The binder covers a mostly nonpolar patch on an SgcJ/EcaC family oxidoreductase from Actinomycetota, formed by a helical face, an exposed strand edge and the loops around them. It is a 65-residue minibinder that lays its first helix across this patch and pairs a strand with the target's. Every structure and effect described here comes from computer modelling, not measurement.

Target sequence: MKAETPEHVIELFTEALNGGDVEGALALYEPEATFAPQPGEQVKGLEEIRAALDPFVALKPRMHGEITKVLTAGDVALVMNRWELEGRTRDGTAVEMRGHSADVLRRSPNAGWRLLIDDPWGGGG

Starting binder: SDFFAGFDPELRALAEMLFGPFIRDYMSDEEKEAMRGMSPSELLEFLSEKLNRHNPNMEIRIRLR

Folding the sequences together gives this model.
């Protein structure tokens, strides 16, 4: 579960969502991370991030992405990823979503790279 | 008012997260009143179209079965 590169964090996150693994996804965040569930909004810390991720995980999603930018300065990285998500609720409602994320990641010796700022919408607009 | 009260719990949670802040911050009282007269399908289409127009790099589509 430790990511050796900023890109690997995005790959592991995508795998966790596609596997319905909310705990695996949460393990990829810094404890003090923020997440933007919508433009102009943010939640902070793992409890709030879990609550924001639960509706997406419940969709049993198939998420795909293409990393469009990686910039690294020491133990900090910016990663932008054009992503698509398809899912379905238990009652059969179909959901499709697309966005372009801008994420800030941080590396620590003991944990590897993790998400510090997760903005699924921040790469464009 | 709770625009999503009649939704299945999973869909309600998703709709509140995706559209709740947008309704709060960008919809007029007249628009909110019109929304109360919409069917679930009409409401989701209306909100998705409004949100997508407001955020051009964002695309959300939700289709009831």
């Amino acid at each position: 579960m430790k990511a050796e590169t900023p890109e690997h964090v995005i790959e592991l996150f995508t795998e966790a969502l596609n596997g319905g693994d909310v705990e695996g996804a949460l393990a990829l965040y810094e404890p003090e991370a923020t997440f933007a569930p919508q433009p102009g909004e943010q939640v902070k810390g793992l409890e709030e991030i879990r609550a924001a991720l639960d509706p997406f995980v419940a969709l049993k999603p198939r998420m795909h992405g293409e990393i469009t930018k990686v910039l690294t300065a020491g133990d900090v990285a910016l990663v932008m990823n054009r992503w698509e998500l398809e899912g379905r609720t238990r009652d059969g409602t179909a959901v499709e979503m697309r966005g372009h994320s801008a994420d800030v990641l941080r590396r620590s010796p003991n944990a590897g790279w993790r998400l510090l700022i997760d903005d699924p919408w921040g790469g464009g607009g | 008012s709770d625009f999503f009260a009649g939704f299945d719990p999973e869909l309600r949670a998703l709709a509140e997260m995706l559209f709740g802040p947008f309704i709060r911050d960008y919809m007029s009282d007249e628009e909110k009143e019109a929304m109360r007269g919409m069917s679930p399908s009409e409401l989701l289409e209306f909100l998705s179209e409004k949100l997508n127009r407001h955020n051009p790099n964002m695309e959300i589509r939700i289709r009831l079965r």

Each mutant is compared with the reference, the best design up to that point. Edits are always to the binder.

What happens when Ile60 goes to Tyr? This strand residue packs against the target's Met97. The edit is predicted to destabilize the complex severely. Tyr60 meets the target's Trp121 instead, and although hydrogen bonds appear elsewhere, the binder's Glu59 loses its backbone bond to the target's Arg98. The ring probably takes up enough room to disturb the strand pairing.

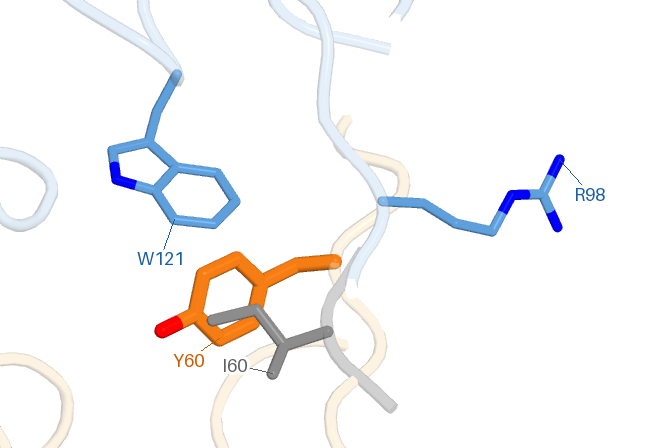
Ile60 to Tyr near the target's Arg98 and Trp121, with the old binder laid onto the new pose, the old side chain gray, the new one orange and target residues blue. Only one of the repeated predictions is pictured each time, with dashes for its possible hydrogen bonds; the discussion ignores those that don't recur across predictions.

How do Phe19 to His, Arg61 to Asn and Ile62 to Tyr fare together? Phe19 grazes the target's Gln38, Arg61 bonds through its backbone to the target's Glu96 while sitting near the like-charged Arg98, and Ile62 rests on the target's Val95. Predicted binding is essentially unchanged. His19 has no lasting contact, Asn61 keeps the backbone bond, and Tyr62 covers the target's Val95 and Thr93. Preserving the strand's main contacts may be enough.

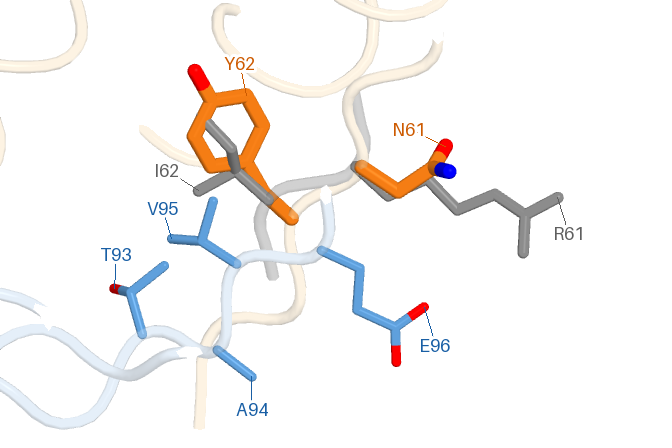
Arg61 to Asn and Ile62 to Tyr beside the target's Thr93, Ala94, Val95 and Glu96.

What about Glu10 to Trp, Asn57 to Ser and Arg65 to Gln? Glu10 touches the target's Thr89 and holds its Arg90 by a salt bridge and a hydrogen bond to the backbone. Asn57 lies against the target's Gly124 and Gly125, and Arg65 against its Gly92. This mutant comes out behind in the prediction. Trp10 packs on the target's Ala58 and Arg90 without the polar bonds, Ser57 retains only Gly124, and Gln65 makes just glancing contact. Any of these losses could contribute.

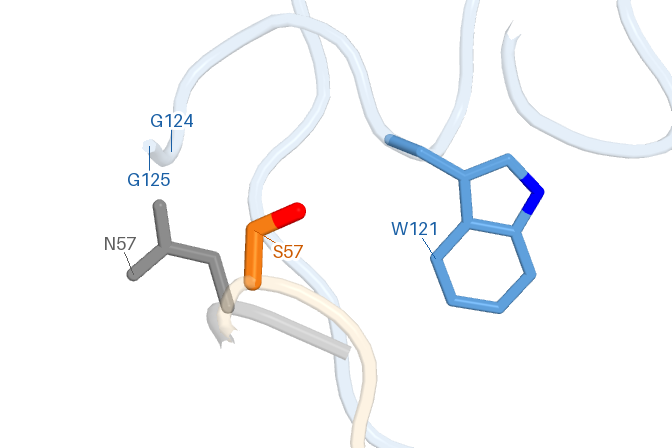
Asn57 to Ser with the target's Trp121, Gly124 and Gly125.

What does Arg24 to Leu do? Arg24, in the first helix, forms a salt bridge with the target's Glu41. The mutant is expected to be a weaker binder. Leu24 finds no stable partner, and the binder's Leu11 slips off the target's Thr89. Losing the charge pair is the likely cause, since a nonpolar side chain has little to offer a carboxylate.

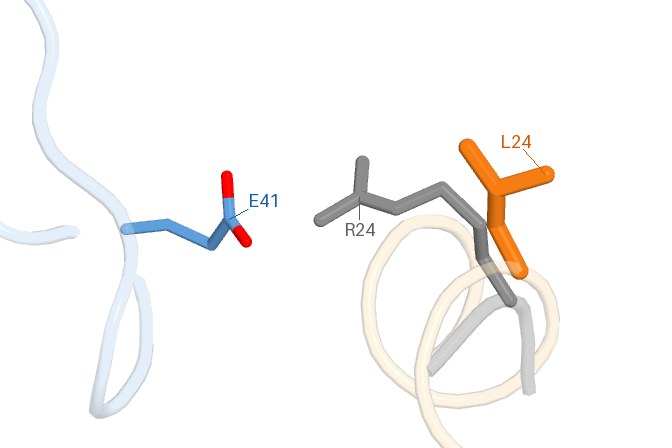
Arg24 to Leu opposite the target's Glu41.

How does the strand respond to Ile62 to Gln? Ile62 sits against the target's Val95. The edit is computed to be strongly unfavorable, and the binder has no reliable modelled placement. With no contacts to read, the reason is a guess, but a polar amide may suit this valine poorly, whereas isoleucine and tyrosine both offer it broad nonpolar surfaces.

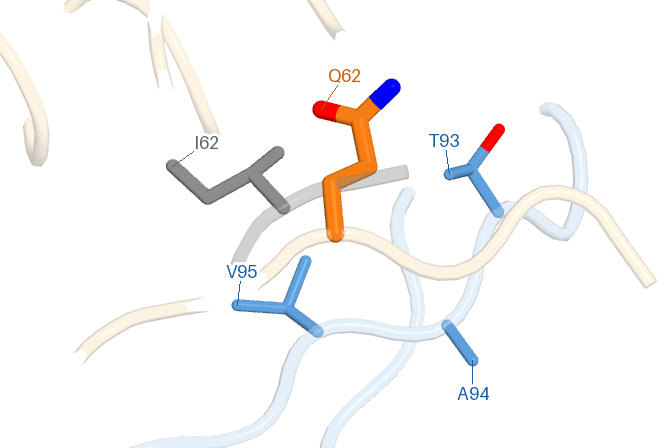
Ile62 to Gln near the target's Thr93, Ala94 and Val95.

What comes of Phe22 to Tyr, Arg24 to Glu and Arg61 to Val? Phe22 brushes the target's Gln38, Arg24 pairs with its Glu41, and Arg61 shares a backbone bond with its Glu96. Predicted binding is sharply reduced, and the position of the binder becomes uncertain. Glu24 would set one acid against another, a plausible cause, though the edits cannot be separated here.

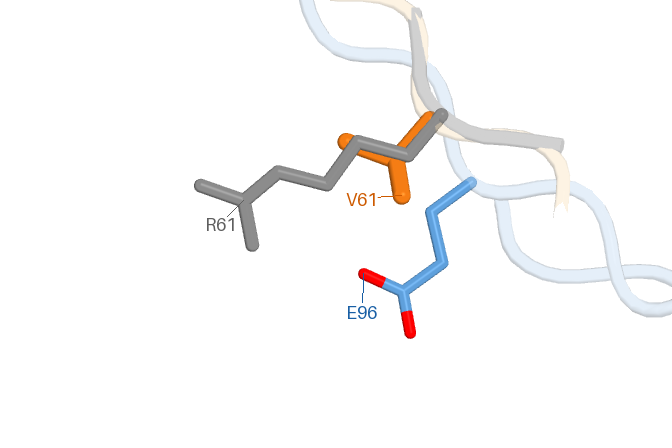
Arg61 to Val beside the target's Glu96.

What follows from Met17 to Ala? This helix residue spreads over the target's Pro37, Ala52, Pro55 and Phe56. The mutant comes out about level with the reference. Ala17 still reaches the target's Pro55 and Phe56, while the binder's Leu11 and Leu14 lose a little packing. The longer reach of methionine appears dispensable.

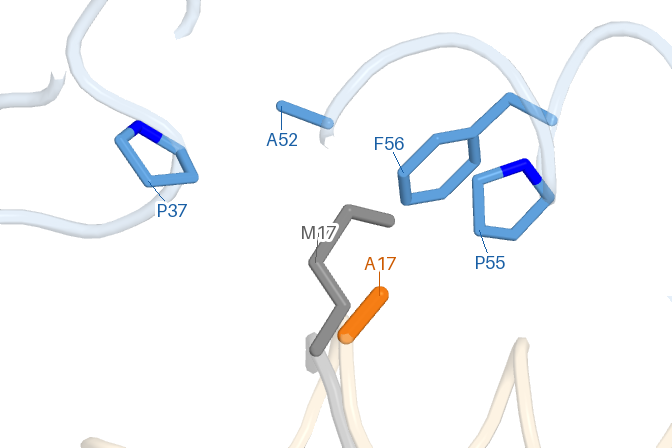
Met17 to Ala among the target's Pro37, Ala52, Pro55 and Phe56.

And Leu51 to Trp? Leu51, in the third helix, has no regular contact with the target. The edit is predicted to stabilize the complex, and this mutant becomes the reference. Trp51 packs against the target's Gln38, Pro39 and Trp121 and hydrogen-bonds to Gln38. The indole probably spans a gap that leucine cannot, adding nonpolar surface and a hydrogen bond donor that outweigh some lost packing at binder positions 10, 57 and 58.

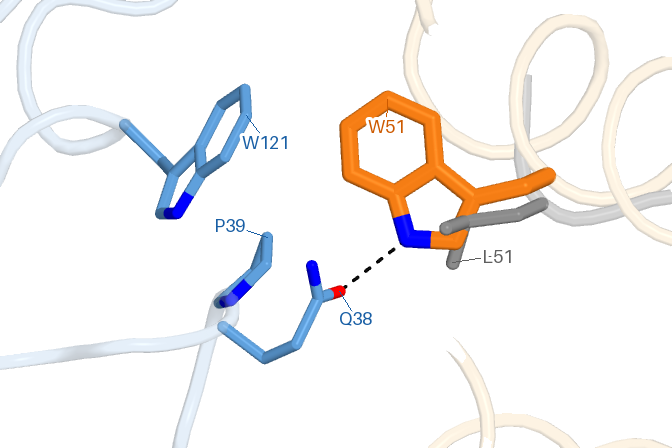
Leu51 to Trp with the target's Gln38, Pro39 and Trp121.

Where does Arg63 to Lys lead? In the new reference, Arg63 meets the target through a backbone hydrogen bond with Ala94. The edit is computed to be roughly neutral, so the reference keeps its arginine. Lys63 makes the same bond and carries the same charge, which likely explains the tie.

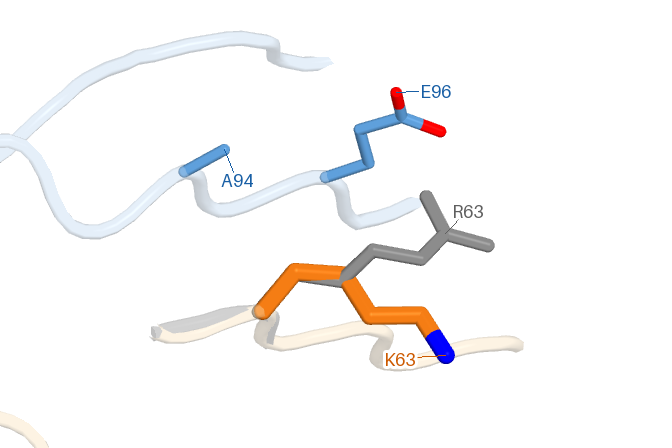
Arg63 to Lys near the target's Ala94 and Glu96.

What is the effect of Leu18 to Phe? Leu18, in the first helix, nestles against the target's Phe56 and Met97, and its backbone bonds to the target's Gln38. The mutant is expected to be a much weaker binder. Phe18 leaves those contacts to pack on the target's Gln38 and Trp121, and the binder's Trp51 loses its hold on Gln38. The ring seems to fit the leucine site poorly and compete for the tryptophan's space.

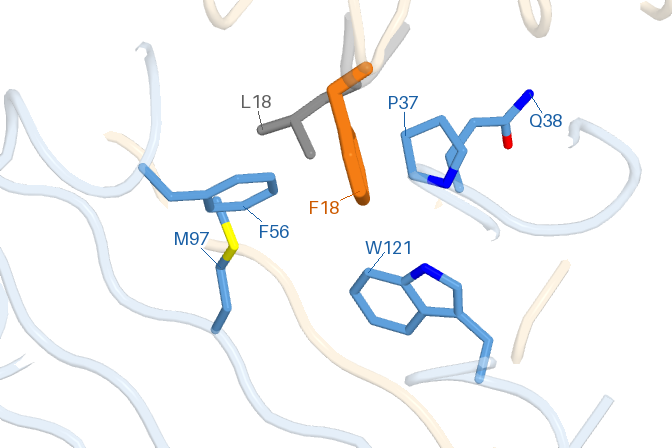
Leu18 to Phe among the target's Pro37, Gln38, Phe56, Met97 and Trp121.

How do Glu10 to Lys, Arg24 to Leu and Arg63 to Leu combine? The old residues engage the target's Arg90, Glu41 and Ala94, respectively. This mutant falls far behind in the prediction, with no trustworthy arrangement of the two chains. Leu24 is already unfavorable alone in the starting design, and Lys10 would face a like charge, but each edit's share is unknown.

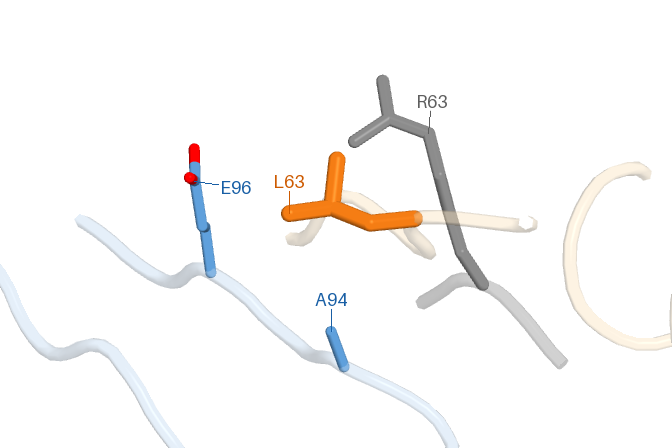
Arg63 to Leu near the target's Ala94 and Glu96.

What happens with Leu64 to Met? Leu64 lies just past the strand, against the target's Thr93. Predicted binding is improved, making this the new reference. Met64 only skims that threonine, while the binder's Met58 regains contact with the target's Pro39. These small shifts do not clearly explain the gain.

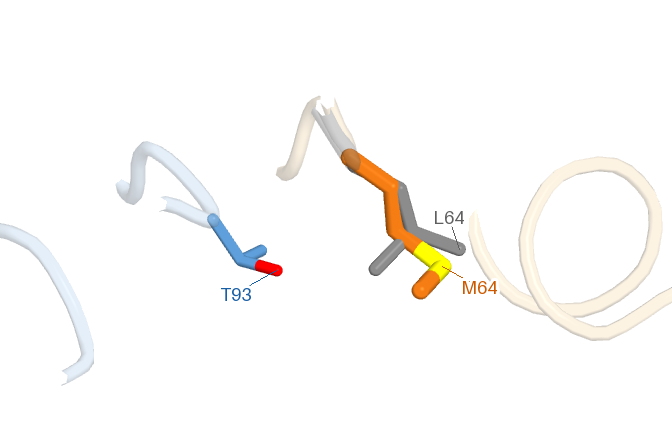
Leu64 to Met beside the target's Thr93.

What about Met58 to Ser, Arg63 to Lys and Arg65 to Pro? Met58, in the loop before the strand, touches the target's Pro39 and Trp121. Arg63 bonds to the backbone of the target's Ala94, and Arg65 rests on its Gly92. The mutant comes out ahead in the prediction, and all three edits enter the reference. Ser58 keeps only the Trp121 contact, Lys63 keeps the backbone bond, and Pro65 lies against the target's Gly92 and Thr93. Proline may steady the chain end, but neither it nor the serine is tested alone.

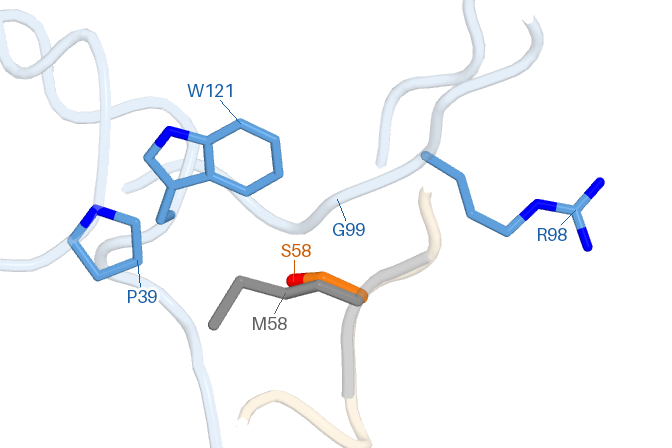
Met58 to Ser with the target's Pro39, Arg98, Gly99 and Trp121.

Does Asp8 to Glu make a difference? This loop residue touches the target's Asp91, placing two negative charges close together. Predicted binding stays about the same. Glu8 still touches that aspartate, and although the charges no longer sit as close, any relief seems too small to matter.

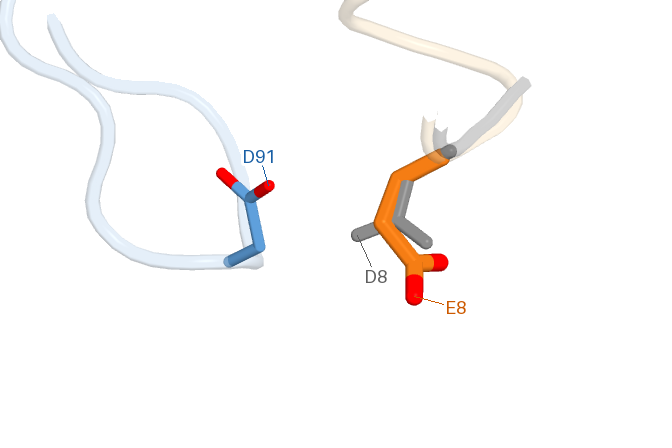
Asp8 to Glu next to the target's Asp91.

What does Gly20 to Ser bring? Gly20 belongs to the first helix and makes no consistent target contact. The edit is computed to be neither favorable nor unfavorable. Ser20 also stays clear of the target, presumably leaving the interface as it is.

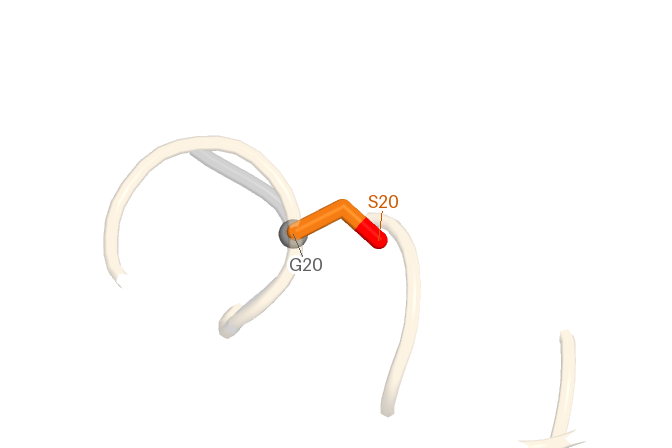
Gly20 to Ser, with no target residue close enough to be drawn.

How does Ile62 to Met compare? Ile62 still packs against the target's Val95. The mutant is expected to bind about as well as the reference. Met62 keeps that contact, and the backbone of the binder's Leu18 picks up a bond to the target's Gln38. Alongside tyrosine and glutamine, this suggests that nonpolar surface matters more here than exact shape.

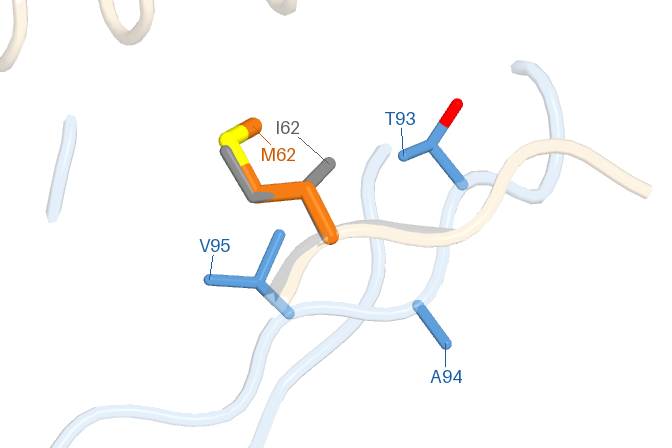
Ile62 to Met near the target's Thr93, Ala94 and Val95.

What changes with Pro21 to Ala? Pro21, in the first helix, leans on the target's Glu41. The predicted stability of the complex hardly moves. Ala21 touches the same glutamate, though the binder's Asp8 drifts off the target's Asp91. A small side chain apparently does the job without the ring.

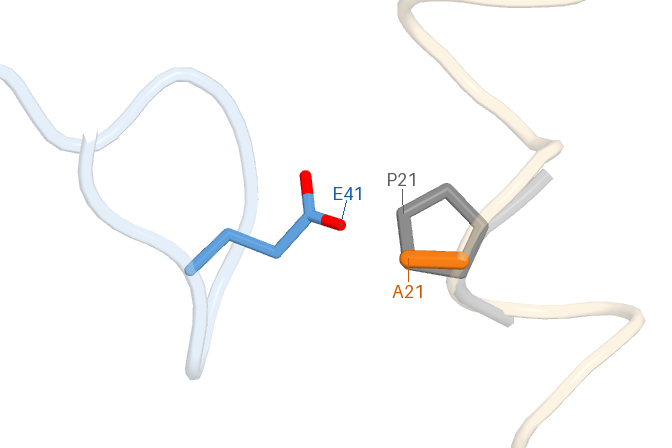
Pro21 to Ala beside the target's Glu41.

And Glu30 to Ala? Glu30 sits in the second helix, with no sustained target contact. Predicted binding is effectively unchanged. Ala30 is likewise out of contact, which probably explains the result, and the return of the bond between the binder's Leu18 and the target's Gln38 brings no evident gain.

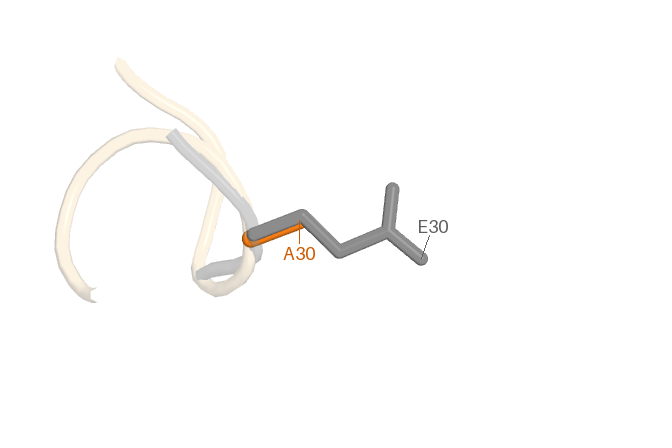
Glu30 to Ala, with no target residue near enough to be shown.

The best design overall carries Leu51 to Trp, Met58 to Ser, Arg63 to Lys, Leu64 to Met and Arg65 to Pro. It comes out far ahead of the start in the prediction, with a confidently modelled interface.

Final binder: SDFFAGFDPELRALAEMLFGPFIRDYMSDEEKEAMRGMSPSELLEFLSEKWNRHNPNSEIRIKMP

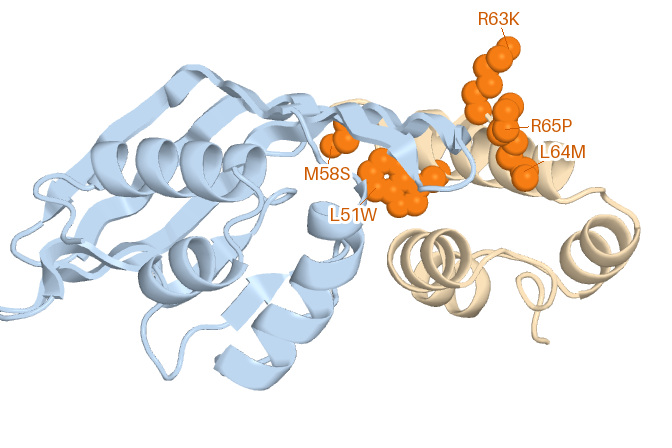
The whole final complex, with the target pale blue, the binder pale orange and the side chains that differ from the start as orange spheres.

The predictions favor a binder that pairs its strand with the target's Ala94, Glu96 and Arg98 through backbone bonds and covers the neighboring patch with aliphatic side chains. The binder's Leu18 and Ile60 suit the area around the target's Phe56 and Met97, with Leu11 and Leu14 packing nearby, though those two are untested. Binder position 62 appears to need nonpolar surface against the target's Val95, while position 17 can be small.

Around that core, the predictions favor tryptophan at binder position 51, reaching the target's Gln38, Pro39 and Trp121, and arginine at 24, facing its Glu41. Glutamate at 10, by the target's Arg90, looks worth keeping, although it is only ever replaced alongside other edits. Met64 helps for unclear reasons, and Ser58, Lys63 and Pro65 are supported as a set. The changes to avoid are phenylalanine at 18, tyrosine at 60, glutamine at 62 and loss of the positive charge at 24.